# Shaping a nanobody against a GIY-YIG domain protein

The target is a GIY-YIG domain-containing protein from Bacteroidota, possibly one domain of a longer chain. The site spans strands rich in aromatic and aliphatic side chains, neighboring helices and a loop near the C-terminus.

Target sequence: MAFCIYIILSLKDNSFYKGFTENPNSRIIAHNNGESKFTSSKTPWYFVYLEEMPSKREALIRERGLKKYSHLQINQLINSPKNELLKIDSRKGSEKI

Starting nanobody: EVQLVESGGGLVQPGGSLTLSCAASGFTVSINVPAWYRQAPGKKRELVAGIELLLNKNYMDSVKGRFTISRDNAKNSVYLQMNSLRAEDTAVYYCARISFSPEEPGISRHWGQGTLVTVSS

In silico complex, binder last:
């Protein structure tokens, strides 16, 4: 399983949270269930950035760097080709009802 | 110019169903976060449901199991299927999109005009 670096947006107060995980779907559910002290007061959270990393060490280094990004740099990153959410959405297409 | 157009509101009896639709246009960036909000008279606008690109969905507690948010990327549209409607669901429903301009810090929140849902006998 690949390590993923992620950025999530709080719909409550518009703040960002940066982290890493081996399982993005489990991690966002845990955040939104209030299972993390740092994020439980600002639910709901939504992914805005996802990037696969080649190792845990590289994920930790990347996460540390992302915590220093300005809000402008975060917006630029969300829109960059590095954001794998663009690849996932484009490949899966639309959800039909 | 970003435009969000809601439709599908109306008068419905308790226990009934409605499907709200929201068509979006004018976004120049691909990442945007769609959500539905509602506002009853004299109350604050509140988040009802949201959906992200990984298809993770969030609902306010009182609508879980009754409402379903979904998206159609080809039509750039988001939907709210509302089942088992109750009187307390009466409100103006707004679709919203949150976007992230690479030229400015912070988020941009865009609203539609709203569509009225009335649940009454």
């Amino acid at each position: 399983m690949a390590f993923c670096i992620y950025i999530i947006l709080s719909l409550k107060d518009n703040s960002f949270y940066k982290g890493f995980t081996e399982n993005p779907n489990s991690r966002i559910i845990a955040h939104n269930n209030g299972e993390s002290k740092f994020t439980s007061s600002k639910t709901p959270w939504y992914f805005v950035y996802l990037e696969e990393m080649p190792s845990k060490r590289e994920a930790l280094i990347r996460e540390r760097g992302l915590k220093k990004y300005s809000h402008l740099q975060i917006n630029q990153l969300i829109n960059s080709p590095k954001n794998e959410l663009l690849k996932i959405d484009s490949r899966k297409g639309s959800e039909k009802i | 110019e970003v435009q969000l157009v809601e439709s599908g509101g109306g008068l419905v009896q308790p226990g009934g169903s409605l499907t709200l639709s929201c068509a979006a246009s004018g976004f120049t960036v691909s990442i945007n976060v769609p959500a539905w909000y509602r506002q009853a008279p004299g109350k604050k606008r509140e988040l009802v449901a949201g959906i992200e690109l990984l298809l993770n969905k969030n609902y306010m507690d009182s609508v879980k199991g009754r409402f379903t948010i979904s998206r159609d990327n080809a039509k750039n549209s988001v939907y709210l299927q509302m089942n088992s409607l109750r009187a307390e669901d009466t409100a103006v429903y707004y679709c919203a999109r949150i976007s992230f301009s690479p030229e400015e810090p912070g988020i941009s929140r865009h609203w539609g005009q709203g569509t009225l849902v009335t649940v009454s006998s």

Numbering is sequential along each chain and follows no antibody scheme. The structures here are modeled, so every effect on binding is a prediction rather than a measurement.

Among the nanobody's binding loops, CDR1 and CDR2 meet the target's strand at Tyr46 and Phe47 and its helix at Leu85. CDR3 stretches from target Leu9 and Asn14 to the helix bearing Asn75 and Asn79. Each step mutates the running best, initially the starting nanobody.

## Step 1: Positions 102 and 107

Mutating proline 102 to glutamine and isoleucine 107 to glycine, both in CDR3, reduces predicted binding. Pro102 rests against target Gln76 and Asn79, with a backbone hydrogen bond to Gln76, whereas glutamine only grazes them. Gly107 trades packing against target Asn14 for a backbone hydrogen bond. Both mutations may loosen the loop, and neither is kept.

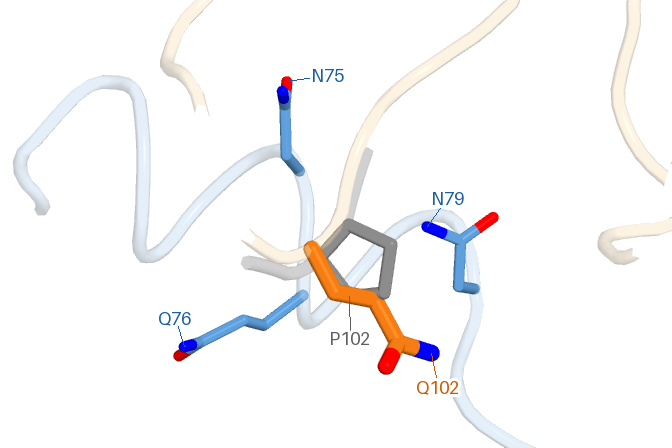
Proline 102 to glutamine beside target Asn75, Gln76 and Asn79, with the old side chain gray, the new one orange and target residues blue. In every panel, a dashed line is a polar contact in that particular model; only those that persist from model to model count as bonds in the text.

## Step 2: Position 52

Glutamate 52 to aspartate, in CDR2, improves predicted binding. Both acids lie against target Tyr46 and Phe47 and hydrogen-bond to the Phe47 backbone. The shorter one may draw the loop closer, since binder Leu53 gains a backbone-to-backbone bond with Phe47. Binder Ile31 also engages target Asn79, although some packing elsewhere is lost. This becomes the running best.

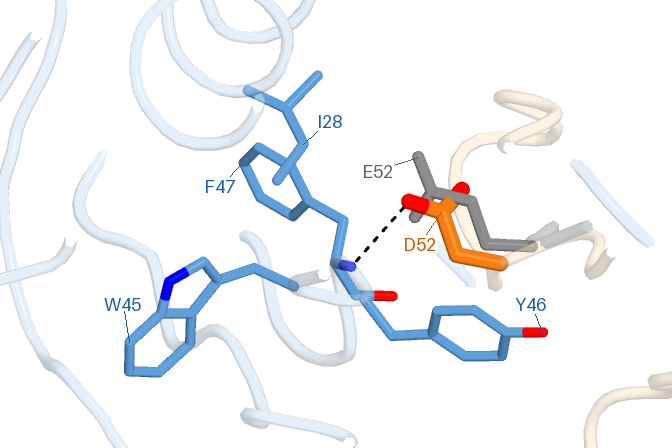
Glutamate 52 to aspartate beside target Trp45, Tyr46 and Phe47.

## Step 3: Positions 52, 53 and 57

With aspartate 52 to phenylalanine, leucine 53 to isoleucine and lysine 57 to leucine, all in CDR2, predicted binding is greatly reduced. The nanobody cannot be placed reliably, so its new contacts are unknown. Phenylalanine cannot supply aspartate's side-chain bond to target Phe47, one plausible cause. The set is dropped.

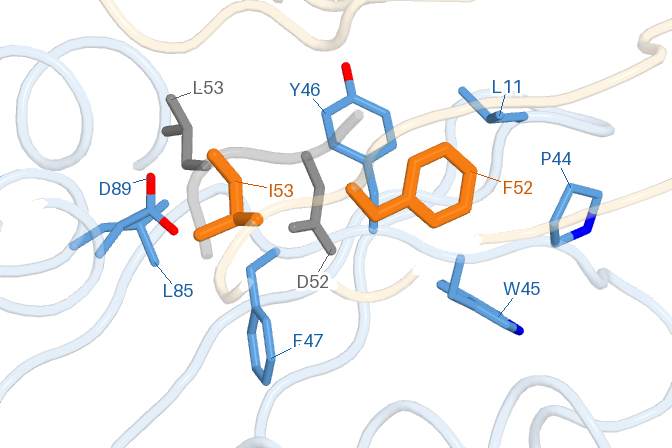
Aspartate 52 to phenylalanine and leucine 53 to isoleucine near target Tyr46, Phe47 and Leu85.

## Step 4: Positions 55 and 105

Leucine 55 to phenylalanine in CDR2 and proline 105 to leucine in CDR3 together reduce predicted binding. Residue 55 leaves target Ile88 and Lys92 for Glu95, probably a poorer partner for a hydrophobic group. Pro105 sits against target His71 and Leu72, while leucine merely brushes Leu72. The running best stands.

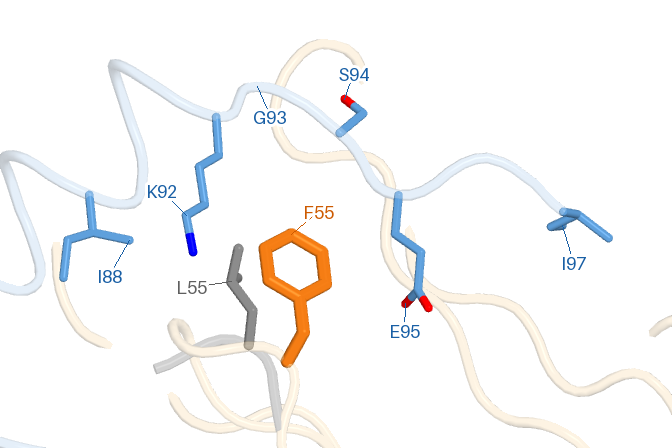
Leucine 55 to phenylalanine near target Ile88, Lys92 and Glu95.

## Step 5: Positions 51 and 52

Changing isoleucine 51 to leucine and aspartate 52 to asparagine, in CDR2, sharply reduces predicted binding. Residue 51 loses its backbone bond to target Tyr46. Asn52 keeps the aromatic packing but loses the bond to the target's Phe47 backbone, perhaps because an amide is a weaker acceptor than a carboxylate. Either mutation could be responsible, and both are discarded.

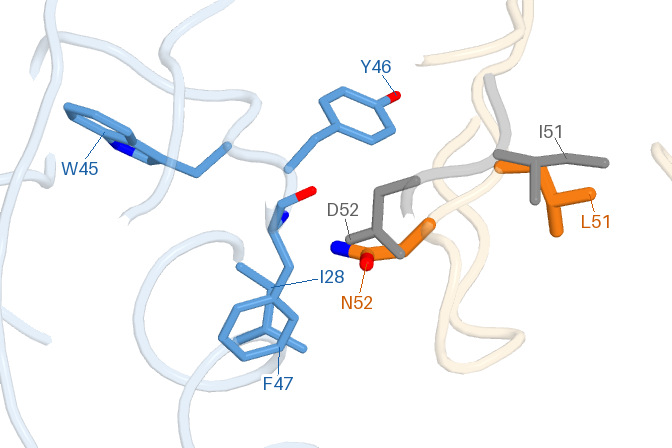
Isoleucine 51 to leucine and aspartate 52 to asparagine beside target Tyr46 and Phe47.

## Step 6: Positions 100 and 102

When CDR3 takes phenylalanine 100 to tyrosine and proline 102 to arginine, predicted binding is greatly reduced. No dependable complex emerges. Phe100 nestles among target Leu9, Val48 and Ile78, where an added hydroxyl may be unwelcome, and arginine may lose proline's fit against target Gln76 and Asn79. Neither is retained.

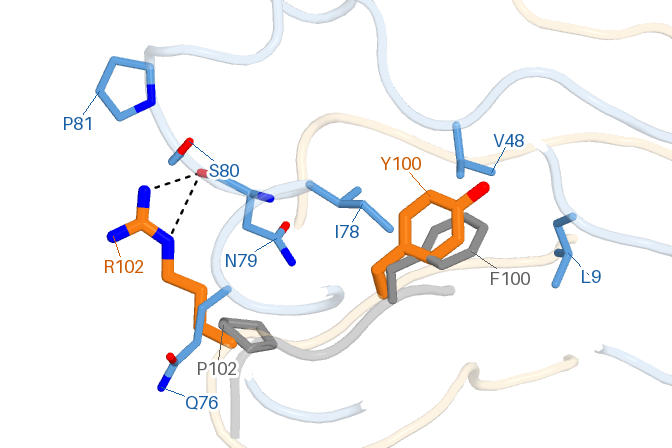
Phenylalanine 100 to tyrosine and proline 102 to arginine near target Leu9, Val48, Gln76 and Ile78.

## Step 7: Position 107

Isoleucine 107 to proline, in CDR3, reduces predicted binding. Proline preserves contact with target Leu9 and Asn14 and adds Phe16, so the local contacts do not explain the result. Farther away, binder Ile31 loses its hold on target Asn79, which may contribute. The running best keeps isoleucine.

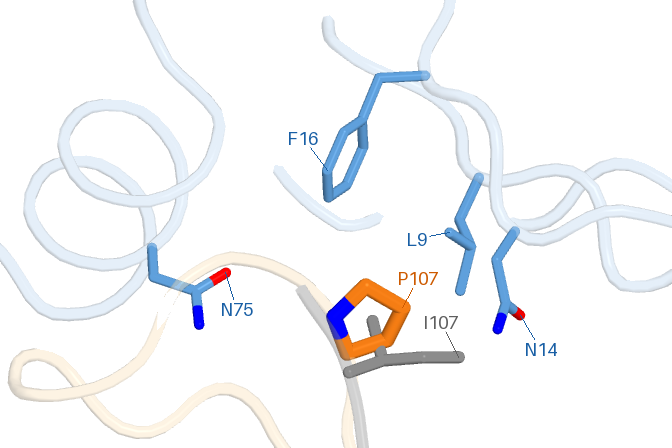
Isoleucine 107 to proline beside target Leu9, Asn14 and Phe16.

## Step 8: Position 106

With glycine 106 to leucine in CDR3, predicted binding is strongly reduced. Leucine keeps the backbone bond to target Asn75 and adds packing against His71, Leu72 and Asn75. However, binder Ile31, Pro102 and Glu104 lose their backbone bonds to that helix. The added bulk seems to disturb the loop's seating, and glycine stays.

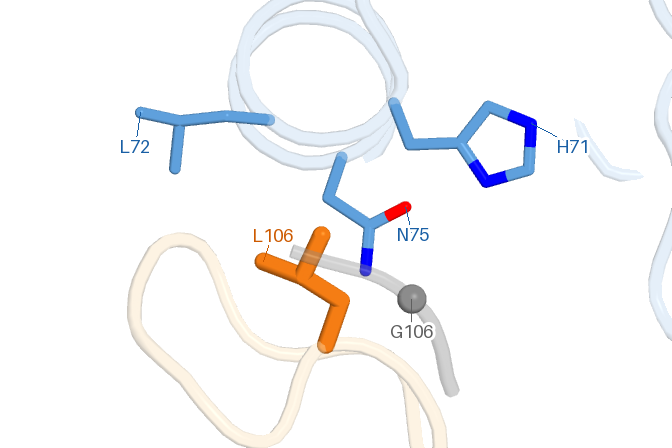
Glycine 106 to leucine beside target His71, Leu72 and Asn75.

## Step 9: Positions 52 and 104

Aspartate 52 to arginine in CDR2, paired with glutamate 104 to arginine in CDR3, greatly reduces predicted binding. The bound arrangement becomes uncertain. Glu104 holds target Asn75 through its backbone, whereas Asp52 bonds to target Phe47 through its side chain, so the charge reversal at 52 is the likelier cause, though unproven. Both are dropped.

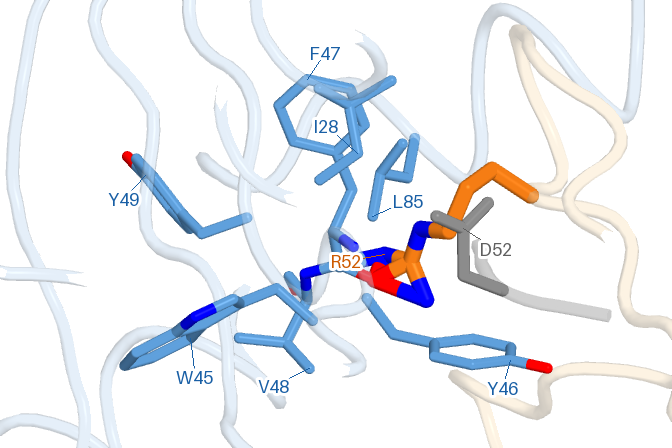
Aspartate 52 to arginine near target Tyr46, Phe47 and Val48.

## Step 10: Positions 53, 107 and 109

Combining leucine 53 to proline in CDR2 with isoleucine 107 to valine and arginine 109 to aspartate in CDR3 sharply reduces predicted binding. Beforehand, Leu53 meets target Phe47, Val48 and Leu85, Ile107 meets target Leu9 and Asn14, and Arg109 hydrogen-bonds to Asn14. Without a trustworthy model of the variant, the loss cannot be traced to any of these. The running best stands.

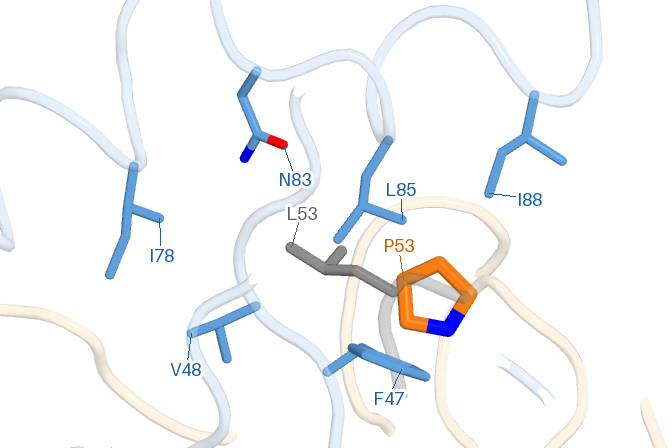
Leucine 53 to proline near target Phe47, Val48 and Leu85.

## Step 11: Positions 51, 52 and 103

After isoleucine 51 to tryptophan and aspartate 52 to methionine in CDR2, plus glutamate 103 to phenylalanine in CDR3, predicted binding is greatly reduced. No reliable placement results. Glu103 only skims target Leu72, so the larger CDR2 residues are more suspect: they may disrupt the hydrogen bonds to target Tyr46 and Phe47. None is kept.

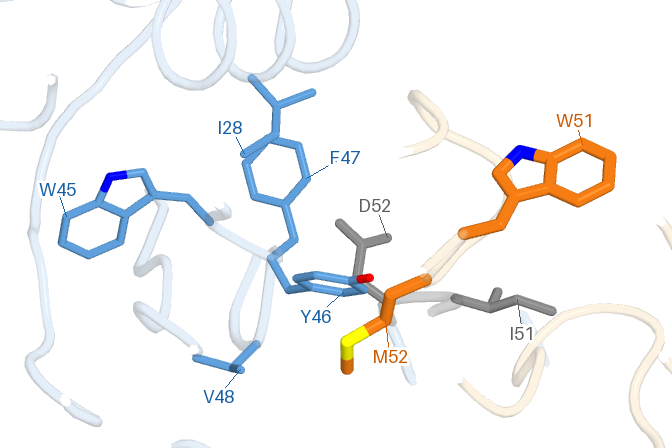
Isoleucine 51 to tryptophan and aspartate 52 to methionine beside target Trp45, Tyr46 and Phe47.

## Step 12: Positions 100 and 106

Phenylalanine 100 to glutamine and glycine 106 to glutamine, both in CDR3, leave predicted binding strongly reduced. The new contacts are too uncertain to read. A polar amide probably suits the patch at target Leu9, Val48 and Ile78 poorly, and a side chain at 106 may again crowd target Asn75. The pair is discarded.

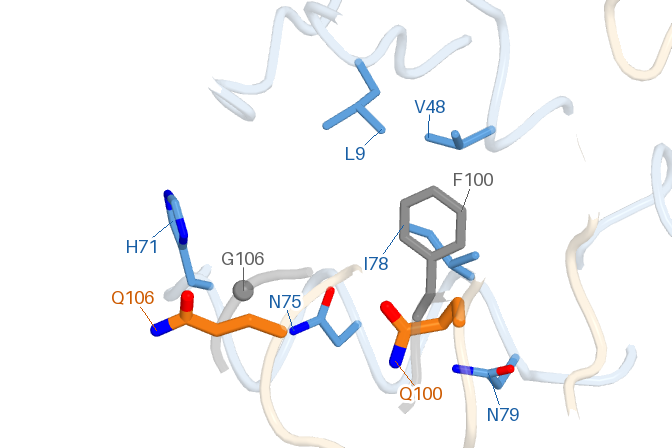
Phenylalanine 100 to glutamine and glycine 106 to glutamine near target Leu9, Val48, Asn75 and Ile78.

## Step 13: Positions 34, 58 and 101

Proline 34 to methionine in CDR1, asparagine 58 to threonine in CDR2 and serine 101 to lysine in CDR3 greatly improve predicted binding. Asn58 simply leans on target Tyr46; threonine, with its hydroxyl and methyl groups, also hydrogen-bonds to it and reaches target Pro44. Met34 gives up proline's backbone bond to Tyr46, while Lys101 keeps serine's to target Asn75.

Elsewhere, binder Asn56 and Asn73 gain bonds to the target backbone at Trp45 and Ser90, respectively, and binder Ile31 leaves target Ile78 and Asn79. Threonine is a plausible contributor, but its effect is not isolated. All three mutations enter the running best.

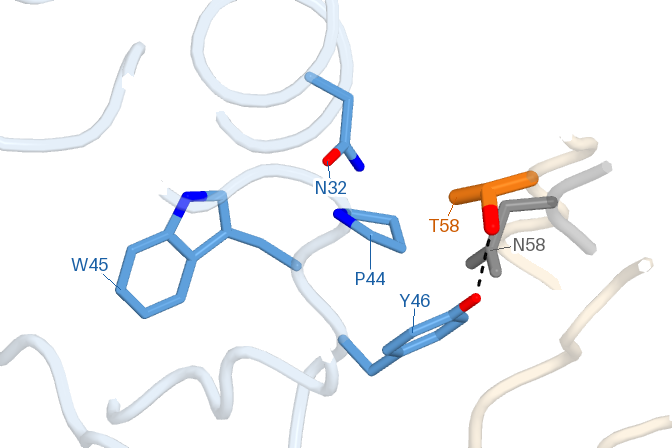
Asparagine 58 to threonine beside target Pro44, Trp45 and Tyr46.

## Step 14: Position 103

With glutamate 103 to isoleucine in CDR3, predicted binding is essentially unchanged. Either residue makes only glancing contact with target Leu72, suggesting that this side chain matters little. Binder Pro102 loses its packing against target Gln76 without evident cost. Glutamate stays.

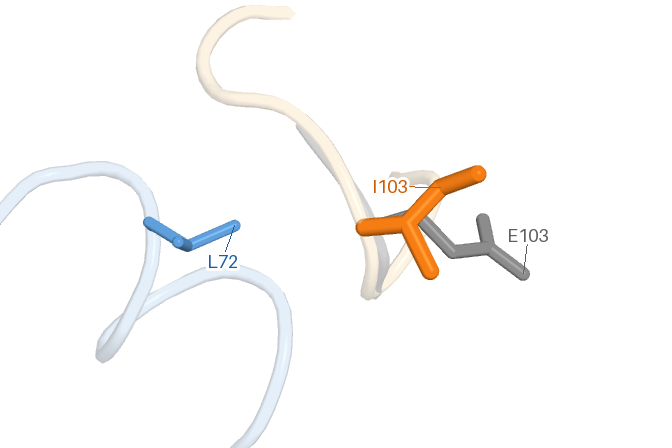
Glutamate 103 to isoleucine near target Leu72.

## Step 15: Positions 33 and 50

Mutating valine 33 to leucine in CDR1 and glycine 50 to serine in CDR2 greatly reduces predicted binding. The complex can no longer be modeled with confidence. Val33 lies against target Tyr46 and Gly50 just reaches it, so larger residues may crowd that tyrosine. Neither is carried forward.

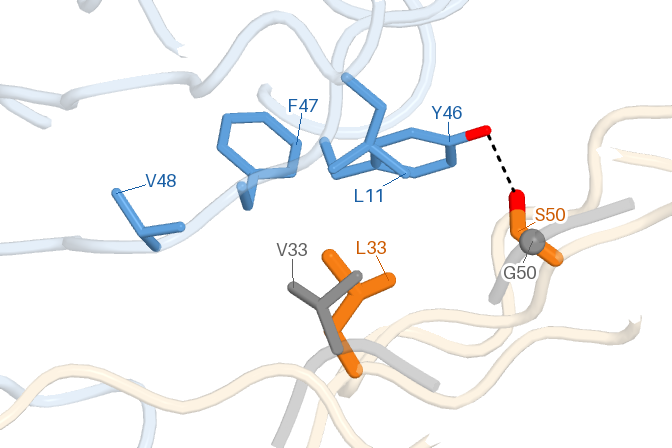
Valine 33 to leucine and glycine 50 to serine near target Leu11, Tyr46 and Phe47.

## Step 16: Positions 53 and 107

With leucine 53 to proline in CDR2 and isoleucine 107 to serine in CDR3, predicted binding is improved. Proline maintains leucine's contact with target Leu85. Serine still touches target Leu9 and now hydrogen-bonds to Asn14, a natural partner for a hydroxyl. Binder Gly50 gains a backbone bond to target Tyr46, while CDR3 sheds some packing against the helix.

Both mutations are kept, though their shares cannot be separated. Pro53 also appears in step 10, so that loss probably depends on its companions or on the earlier background.

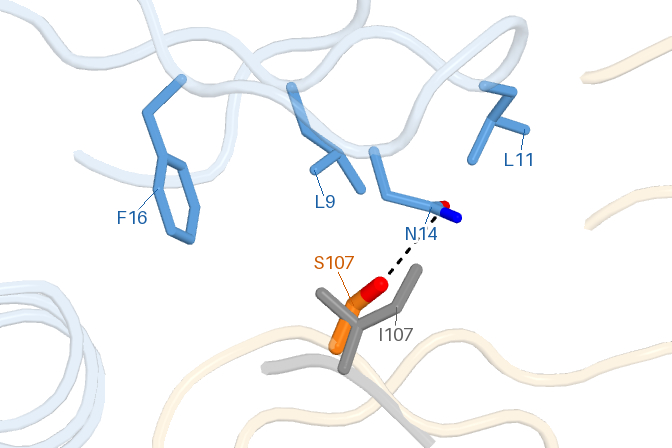
Isoleucine 107 to serine beside target Leu9, Asn14 and Phe16.

## The resulting design

The best design overall comes from step 16 and carries Met34, Asp52, Pro53, Thr58, Lys101 and Ser107. Its predicted binding is greatly improved over the start, and its interface is confidently modeled.

Final nanobody: EVQLVESGGGLVQPGGSLTLSCAASGFTVSINVMAWYRQAPGKKRELVAGIDPLLNKTYMDSVKGRFTISRDNAKNSVYLQMNSLRAEDTAVYYCARISFKPEEPGSSRHWGQGTLVTVSS

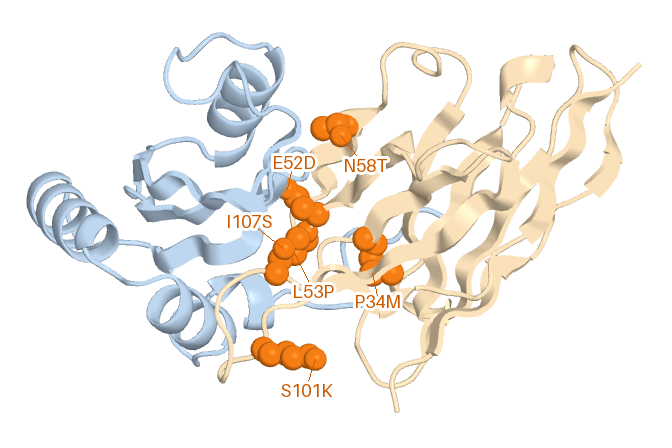
The whole final complex, with the target pale blue, the binder pale orange and side chains that differ from the start as orange spheres.

## What this target wants from a binder

Around target Tyr46 and Phe47, the predictions favor compact binder residues: Asp52 to bond with the strand's backbone, Thr58 to combine packing with a hydrogen bond, and small Val33 and Gly50 alongside. Only aspartate's benefit is shown in isolation. Nonpolar binder residues at 53 and 54 cover target Leu85.

In CDR3, they favor Phe100 in the hydrophobic patch of target Leu9, Phe16, Val48 and Ile78. Binder Pro102, Pro105 and Gly106 appear to shape a loop whose backbone bonds to target Asn75, Gln76 and Asn79, while binder Ser107 and Arg109 offer polar partners to target Asn14.

The predictions disfavor bulk at binder position 106 and proline at 107. Combined mutations also argue, less directly, against large residues at 52, added polarity at 100 and crowding near target Tyr46. Extra packing appears to be a poor trade here when it costs backbone hydrogen bonds.